Substitutions in an antibody designed against restriction endonuclease fold toxin 7

Our starting design is an antibody Fv set against the helices and neighbouring loops of restriction endonuclease fold toxin 7 from Xanthomonadales. Every structure and binding effect here is computed; none is measured.

The target, possibly one domain of the protein: MRKVANIGDKVAVQMGSGKTRFPDGIIESISLSEVKNVSRQGLTSQIRDYLQFSRDNNLRFDLYTNDDTKISGPLQAIIDAGDINHVRLPMN

The starting design: VH: EVQLVQSGAEVKKPGESLKISCKGSGYSFEFAWIGWVRQMPGKGLEWMGDIYFYSGKTYYSEKFKVQVTISADKSISTAYLQWSSLKASDTAMYYCARAEWVKSRSFVYWGQGTLVTVSS VL: DIVMTQTPLSLSVTPGQPASISCRSSQSLQVAIGINRLHWYLQKPGQSPQLLIYEGYKLFEGVPDRFSGSGSGTDFTLKISRVEAEDVGVYYCMQTVQLLRTFGQGTKVEIK

Folding the sequences together gives this model.
Amino acid sequence: MRKVANIGDKVAVQMGSGKTRFPDGIIESISLSEVKNVSRQGLTSQIRDYLQFSRDNNLRFDLYTNDDTKISGPLQAIIDAGDINHVRLPMN
Amino acid sequence: EVQLVQSGAEVKKPGESLKISCKGSGYSFEFAWIGWVRQMPGKGLEWMGDIYFYSGKTYYSEKFKVQVTISADKSISTAYLQWSSLKASDTAMYYCARAEWVKSRSFVYWGQGTLVTVSS
Amino acid sequence: DIVMTQTPLSLSVTPGQPASISCRSSQSLQVAIGINRLHWYLQKPGQSPQLLIYEGYKLFEGVPDRFSGSGSGTDFTLKISRVEAEDVGVYYCMQTVQLLRTFGQGTKVEIK
Repeated sequence: MRKVANIGDKVAVQMGSGKTRFPDGIIESISLSEVKNVSRQGLTSQIRDYLQFSRDNNLRFDLYTNDDTKISGPLQAIIDAGDINHVRLPMN
Repeated sequence: EVQLVQSGAEVKKPGESLKISCKGSGYSFEFAWIGWVRQMPGKGLEWMGDIYFYSGKTYYSEKFKVQVTISADKSISTAYLQWSSLKASDTAMYYCARAEWVKSRSFVYWGQGTLVTVSS
Repeated sequence: DIVMTQTPLSLSVTPGQPASISCRSSQSLQVAIGINRLHWYLQKPGQSPQLLIYEGYKLFEGVPDRFSGSGSGTDFTLKISRVEAEDVGVYYCMQTVQLLRTFGQGTKVEIK
């Protein structure tokens, strides 16, 4: 099992939506990271919140998933557009 | 492939209004970040401002922030640059460009440019 | 605003010879070790600008490997190992360390 790269600290963050989220890592001035060990990942309200937060703070949004995770069409379109940095890691 | 297609060249008189467009295709524009760049005849590139399609939020160079309005219509993947009252000094080539966040917001895709000529 | 200063402003090069362009910034463009938010563009005559190098040294897809970028912090260099006729145009650096972008004033490269 490979470890996820150094992604900074997990902290509670209030999003522009007003909701409190717990991104898996923030490195100030560089990136917001979220690690998803799931079979499927869509363009959820969580992902939209992280896109907005990353834009407001000049951060790259790094999304880590398993090799096998199925990405929804809408989320894949955003990844293909260069708006999310999608990294697949073997987690199991 | 991302493509940015700008509206055609414009010949205008001082005091007239103008709205030029930049229409995108190829990838999702839902979270697109589009910038506008001016190039006066024989001069270098000047960043005017950006728009974030998702929120409609705009970011202006201080030089241009009261001179132009940047807007977008995300239903047709189109950004706009608008003047309420053109001046002869607005004669320039205007480019739109799309930033990629995975490349540190560098402008990766560029429109073909719209030449605006303002003369009496 | 971060000021970007290019030198030289104009460069005349014999075909096949190297060229070097400097870009200096009024503030550091480094956000971490090995990560600089500085990008290089070429505008060929009559064309839109095109991305050559992003993040200081990373070559954009399809750009010939005779182009290279180096530097960190406030001092950056673009090099062309062997200038070709198609390399004629104006070269610009641009920073994205701030949301408000700034370009350098440009370096015109000509063949003599």

Numbering runs sequentially along each chain, without an antibody scheme. Binder residues are marked heavy or light, and all others belong to the target.

In the third heavy loop, heavy Trp101 lies against Arg55, Asn58 and Leu59, and both it and heavy Val102 form backbone-to-backbone hydrogen bonds with Gly82. Heavy Phe31 meets Leu51 and Ile78, while heavy Trp33 and heavy Tyr52 rest on Arg55. Salt bridges join heavy Glu30 to Arg48 and heavy Arg98 to Asp83. The light chain reaches Ser29, Ile30 and Asn58.

Each mutant is compared with the parent sequence, the best design so far.

Q: Should we expect heavy E100R with light G34N/Y57S to boost binding?

A: No, expect little change, so the parent sequence stays. Heavy Glu100 rests on Gly82, whereas the arginine hydrogen-bonds to the backbone of Asp80 and Ala81. Neither light position has a lasting target contact before or after. New hydrogen bonds need not bring a net gain.

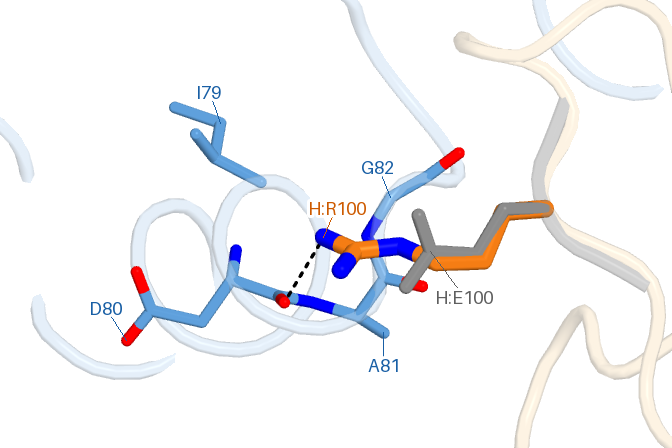
Heavy E100R near Asp80, Ala81 and Gly82, with the old side chain gray, the new one orange and target residues blue. Each close-up shows one of several predicted models, with close polar atoms joined by dashes; the text goes by what most predictions agree on, which may be fewer bonds.

Q: Consider heavy R98I with light V31T/R37Q. Does it raise, lower or preserve binding?

A: It lowers predicted binding sharply, and the mutant cannot be placed reliably. It removes the arginine that pairs with Asp83, the valine against Ile30, and the arginine bonded to the backbone of Ser29, Ile30 and Asn58. Losing polar anchors is a plausible cause, but we cannot divide the blame.

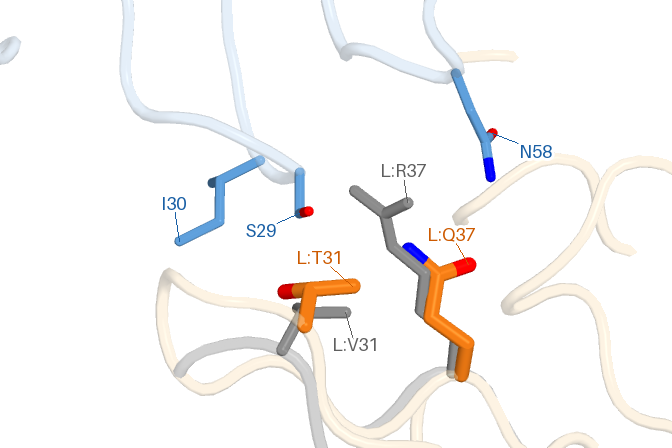
Light V31T/R37Q, overlaid on the parent's pose, beside Ser29, Ile30 and Asn58.

Q: Where does light V31I stand relative to the parent sequence?

A: About level in predicted binding, and it is not kept. Isoleucine lies on Ile30 as valine does. Heavy Trp101 gains contact with Asp83, while light Arg37 loses its bond to the Ile30 backbone.

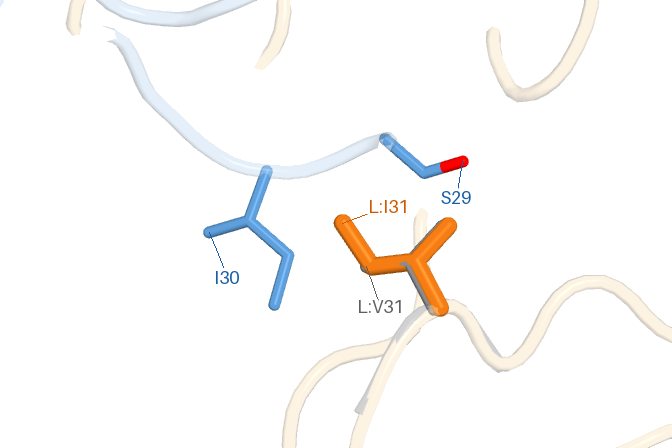
Light V31I beside Ser29 and Ile30.

Q: Should we expect heavy Y27E/S28L/V102I to strengthen binding?

A: No, expect a steep decline, with no dependable bound structure. In the parent, heavy Tyr27 touches Asp80 and Ala81, heavy Ser28 touches Ala77, and heavy Val102 fits against Gly82 and Asn85. Repulsion from Asp80 or crowding by the larger side chains could be responsible, but no substitution is isolated.

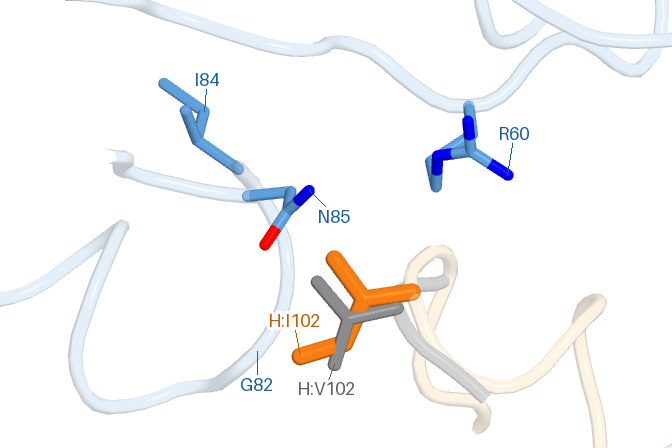
Heavy V102I among Arg60, Gly82, Ile84 and Asn85.

Q: Consider heavy F31M. Does binding rise, fall or hold?

A: It is predicted to rise, and this mutant becomes the parent sequence. In the first heavy loop, methionine keeps phenylalanine's contacts with Leu51 and Ile78 and also reaches Asp83, as heavy Trp101 now does. A flexible hydrophobic chain may fit this patch better than a rigid ring.

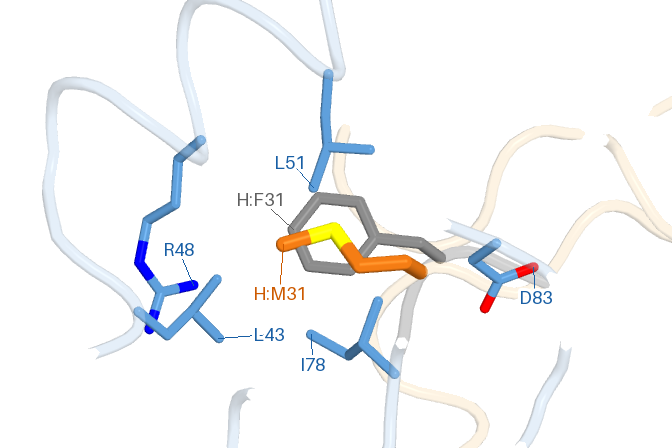
Heavy F31M among Leu43, Arg48, Leu51, Ile78 and Asp83.

Q: Where does heavy M31Y stand against this new parent?

A: Far behind, by prediction. Tyrosine still meets Leu51 and Ile78, but both it and heavy Trp101 lack the Asp83 contact. The rigid ring returns, now carrying a hydroxyl that may be costly to bury. Methionine stays.

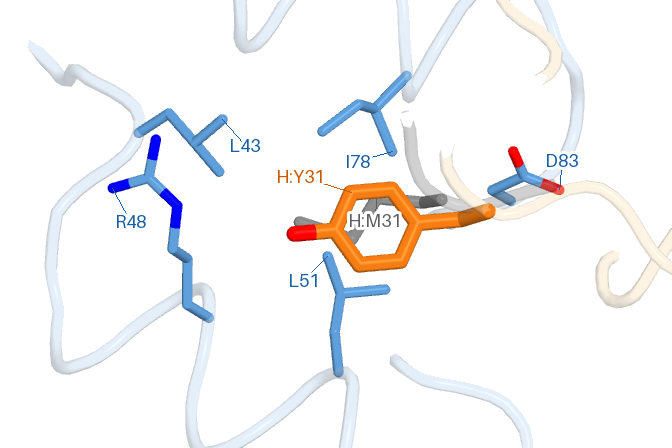
Heavy M31Y among Leu43, Arg48, Leu51, Ile78 and Asp83.

Q: Should we expect a boost from heavy Y52R/R105S with light L99Y?

A: No, expect a large drop, and the mutant's placement is uncertain. In the parent, heavy Tyr52 lies on Arg55, heavy Arg105 hydrogen-bonds to Asn58, and light Leu99 touches that same asparagine. Putting arginine beside Arg55 may cause repulsion, though either other substitution could contribute.

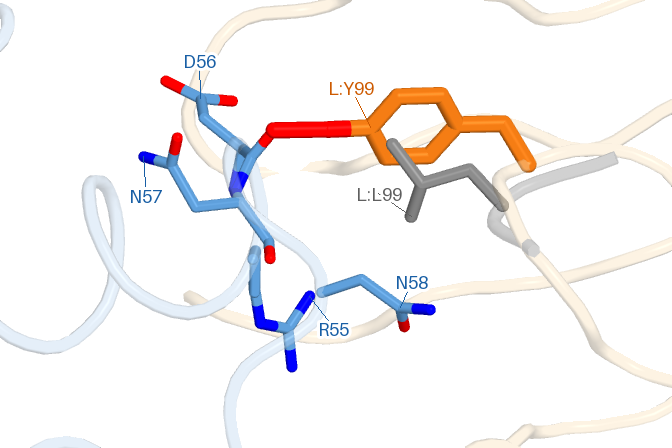
Light L99Y beside Arg55, Asp56, Asn57 and Asn58.

Q: Take heavy Y52H alone. Does it raise, lower or preserve binding?

A: It greatly lowers modelled binding. Histidine, in the second heavy loop, keeps tyrosine's contact with Arg55, and light Ala32 gains contact with Ile30, so the contacts do not explain the loss. Perhaps the smaller, more polar ring makes a poorer surface for arginine.

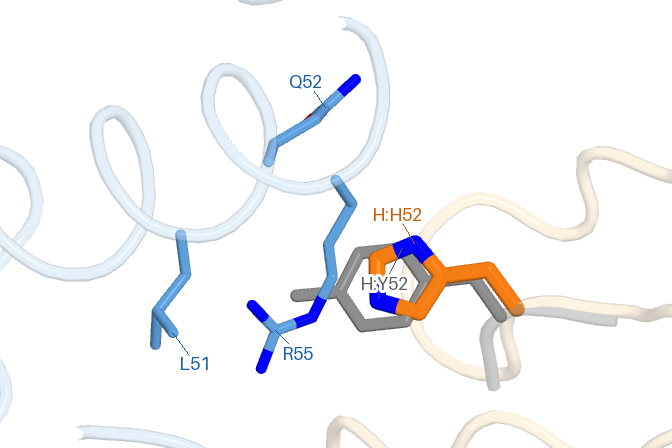
Heavy Y52H beside Leu51, Gln52 and Arg55.

Q: Where does heavy V102E stand relative to the parent sequence?

A: Far behind in predicted binding, without a trustworthy pose. Valine sits against Gly82 and Asn85 while its backbone bonds to Gly82. Glutamate brings length and negative charge near Asp83, which may disrupt that close pairing.

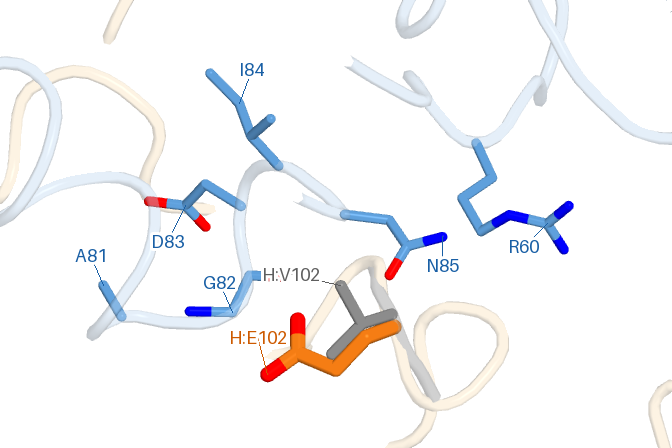
Heavy V102E, overlaid on the parent's pose, near Arg60, Gly82, Asp83 and Asn85.

Q: Should we expect light A32S to improve binding?

A: No, expect about the same, so alanine stays. In this parent it only grazes Ile30, and serine makes fuller contact, apparently too small a difference to matter.

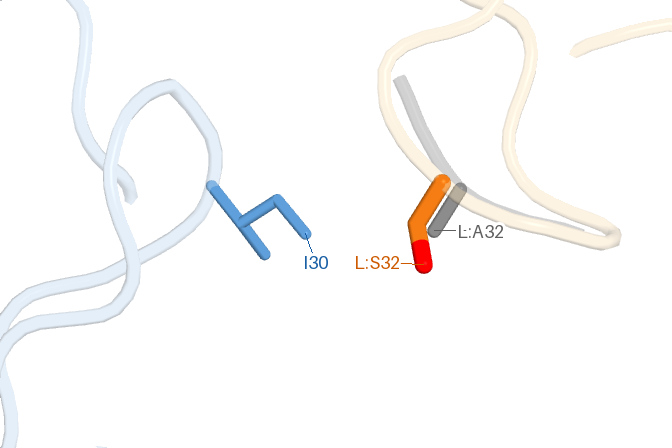
Light A32S beside Ile30.

Q: Consider heavy Y59S. Does binding rise, fall or hold?

A: It is predicted to fall. Tyrosine brushes Arg55 and Asp56, whereas serine makes no consistent contact. Heavy Trp101 gains a bond to the Leu59 backbone and contact with Arg60, and light Ala32 settles against Ile30, so the contacts leave the decline largely unexplained. The tyrosine may support its neighbours.

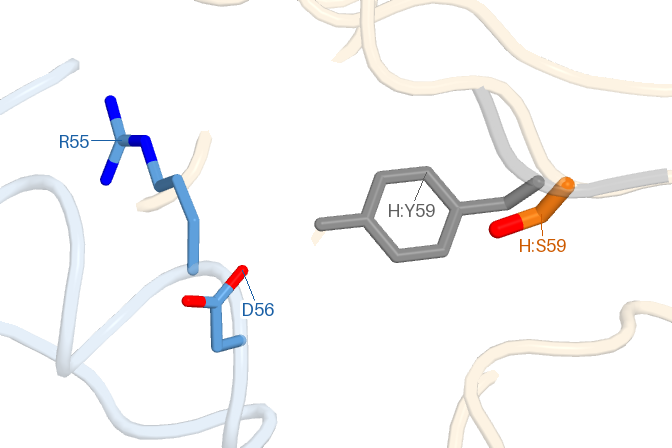
Heavy Y59S near Arg55 and Asp56.

Q: How does light L99K compare with the parent sequence?

A: It comes out behind in computed binding. Leucine lies against Asn58, while lysine turns to Asp56, touching it and bonding to its backbone. That new bond apparently does not repay the lost packing.

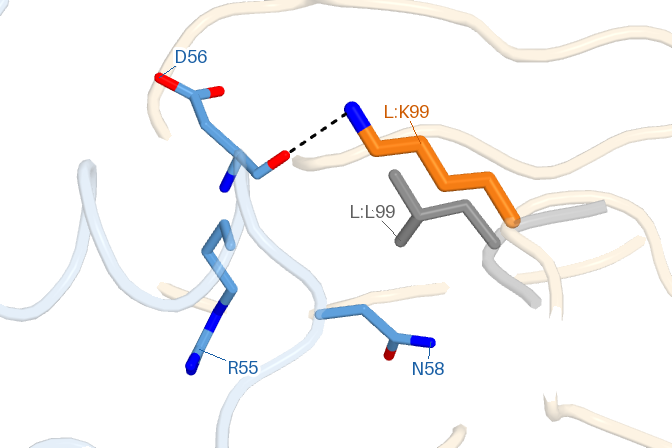
Light L99K beside Arg55, Asp56 and Asn58.

Q: Should we expect heavy W101H to boost binding?

A: No, expect a large decline. Histidine keeps the Gly82 bond and the contacts with Arg55, Leu59 and Asp83. It adds hydrogen bonds to Ser54 and the Leu59 backbone and touches Arg60, but leaves Asn58. Nearby, heavy Met31 trades Asp83 for Arg48 and Arg55. Tryptophan's broad ring probably supplies burial that these additions cannot replace.

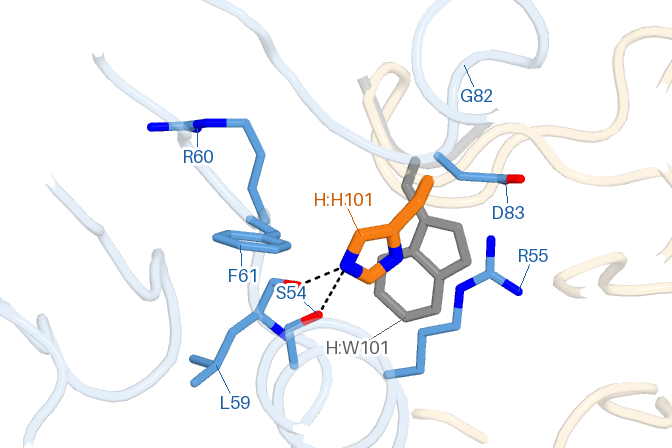
Heavy W101H among Ser54, Arg55, Leu59, Arg60, Gly82 and Asp83.

Q: Consider heavy Y52F. Does it raise, lower or preserve binding?

A: It raises predicted binding and joins heavy F31M in the parent sequence. Phenylalanine keeps the Arg55 contact and lies against Gln52, while heavy Met31 reaches Arg48. Together with the histidine mutant, this suggests that the site prefers a nonpolar aromatic ring.

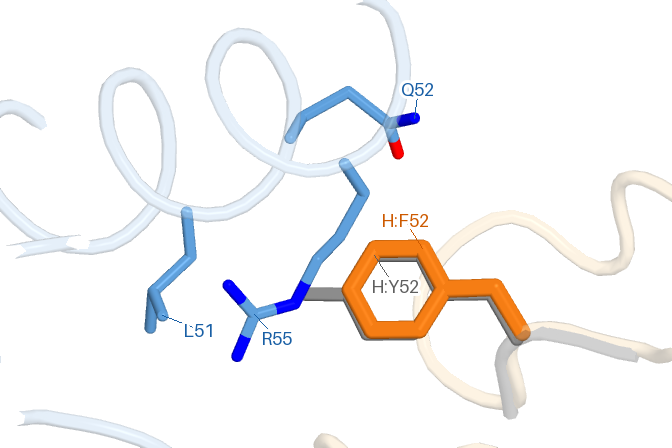
Heavy Y52F beside Leu51, Gln52 and Arg55.

Q: Where does heavy Y27N/E100N with light G34N stand against that parent?

A: Ahead in predicted binding, so all three are kept. Heavy Asn27 only skims Ala77 and Ala81, where tyrosine rests on Ala81. Heavy Asn100 retains the Gly82 contact, and light Asn34, like the glycine, has no persistent partner. Heavy Val102 gains Ile84, but heavy Met31 loses Asp83, and hydrogen bonds from heavy Ser55 to Gln52 and from the light Thr96 backbone to Asn58 disappear. These contacts give no clear explanation. Removing a negative charge near Asp80 and Asp83 may help, but no single substitution can take the credit.

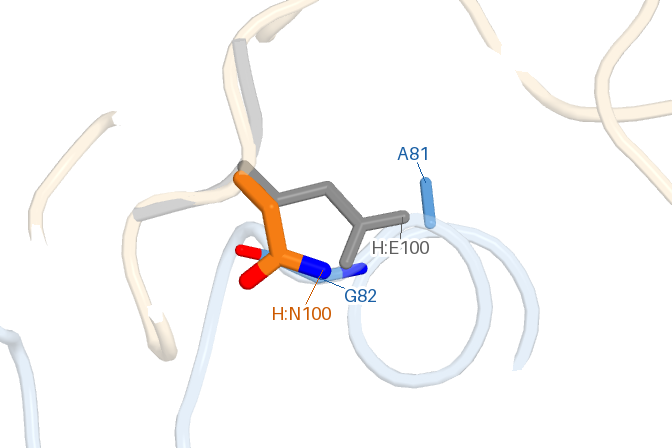
Heavy E100N beside Ala81 and Gly82.

This mutant is the best design overall, carrying heavy Y27N/F31M/Y52F/E100N and light G34N. It is predicted to bind far better than the starting design, and its interface is modelled with confidence.

The final sequence: VH: EVQLVQSGAEVKKPGESLKISCKGSGNSFEMAWIGWVRQMPGKGLEWMGDIFFYSGKTYYSEKFKVQVTISADKSISTAYLQWSSLKASDTAMYYCARANWVKSRSFVYWGQGTLVTVSS VL: DIVMTQTPLSLSVTPGQPASISCRSSQSLQVAININRLHWYLQKPGQSPQLLIYEGYKLFEGVPDRFSGSGSGTDFTLKISRVEAEDVGVYYCMQTVQLLRTFGQGTKVEIK

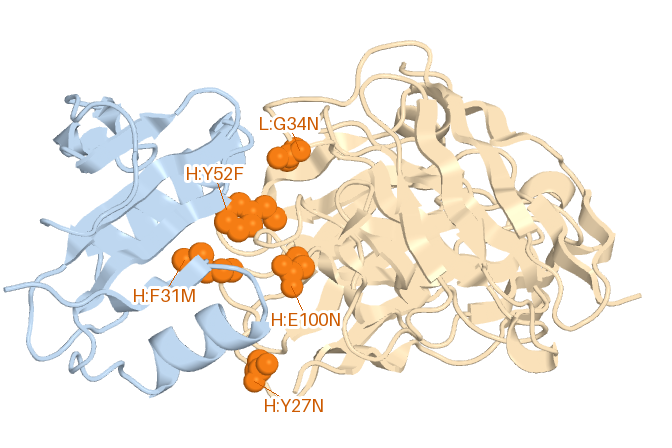
The final complex, with the target pale blue, the binder pale orange and side chains that differ from the start as orange spheres.

So what does this target want? The predictions favor tryptophan at heavy 101 and a compact hydrophobic valine at heavy 102, both bonded through their backbones to Gly82. They favor flexible methionine at heavy 31 against Leu51 and Ile78, and phenylalanine at heavy 52 joining heavy Trp33 on Arg55. Around these, the best model retains the salt bridges from heavy Glu30 to Arg48 and heavy Arg98 to Asp83, along with light Arg37 at the Ser29 backbone and light Leu99 against Asn58. Conservative changes at light 31 and 32 appear tolerated.

The predictions disfavor tyrosine at heavy 31, histidine at heavy 52 or 101, serine at heavy 59, glutamate at heavy 102 and lysine at light 99. On this surface, they generally reward well-fitted nonpolar side chains more than extra hydrogen bonds.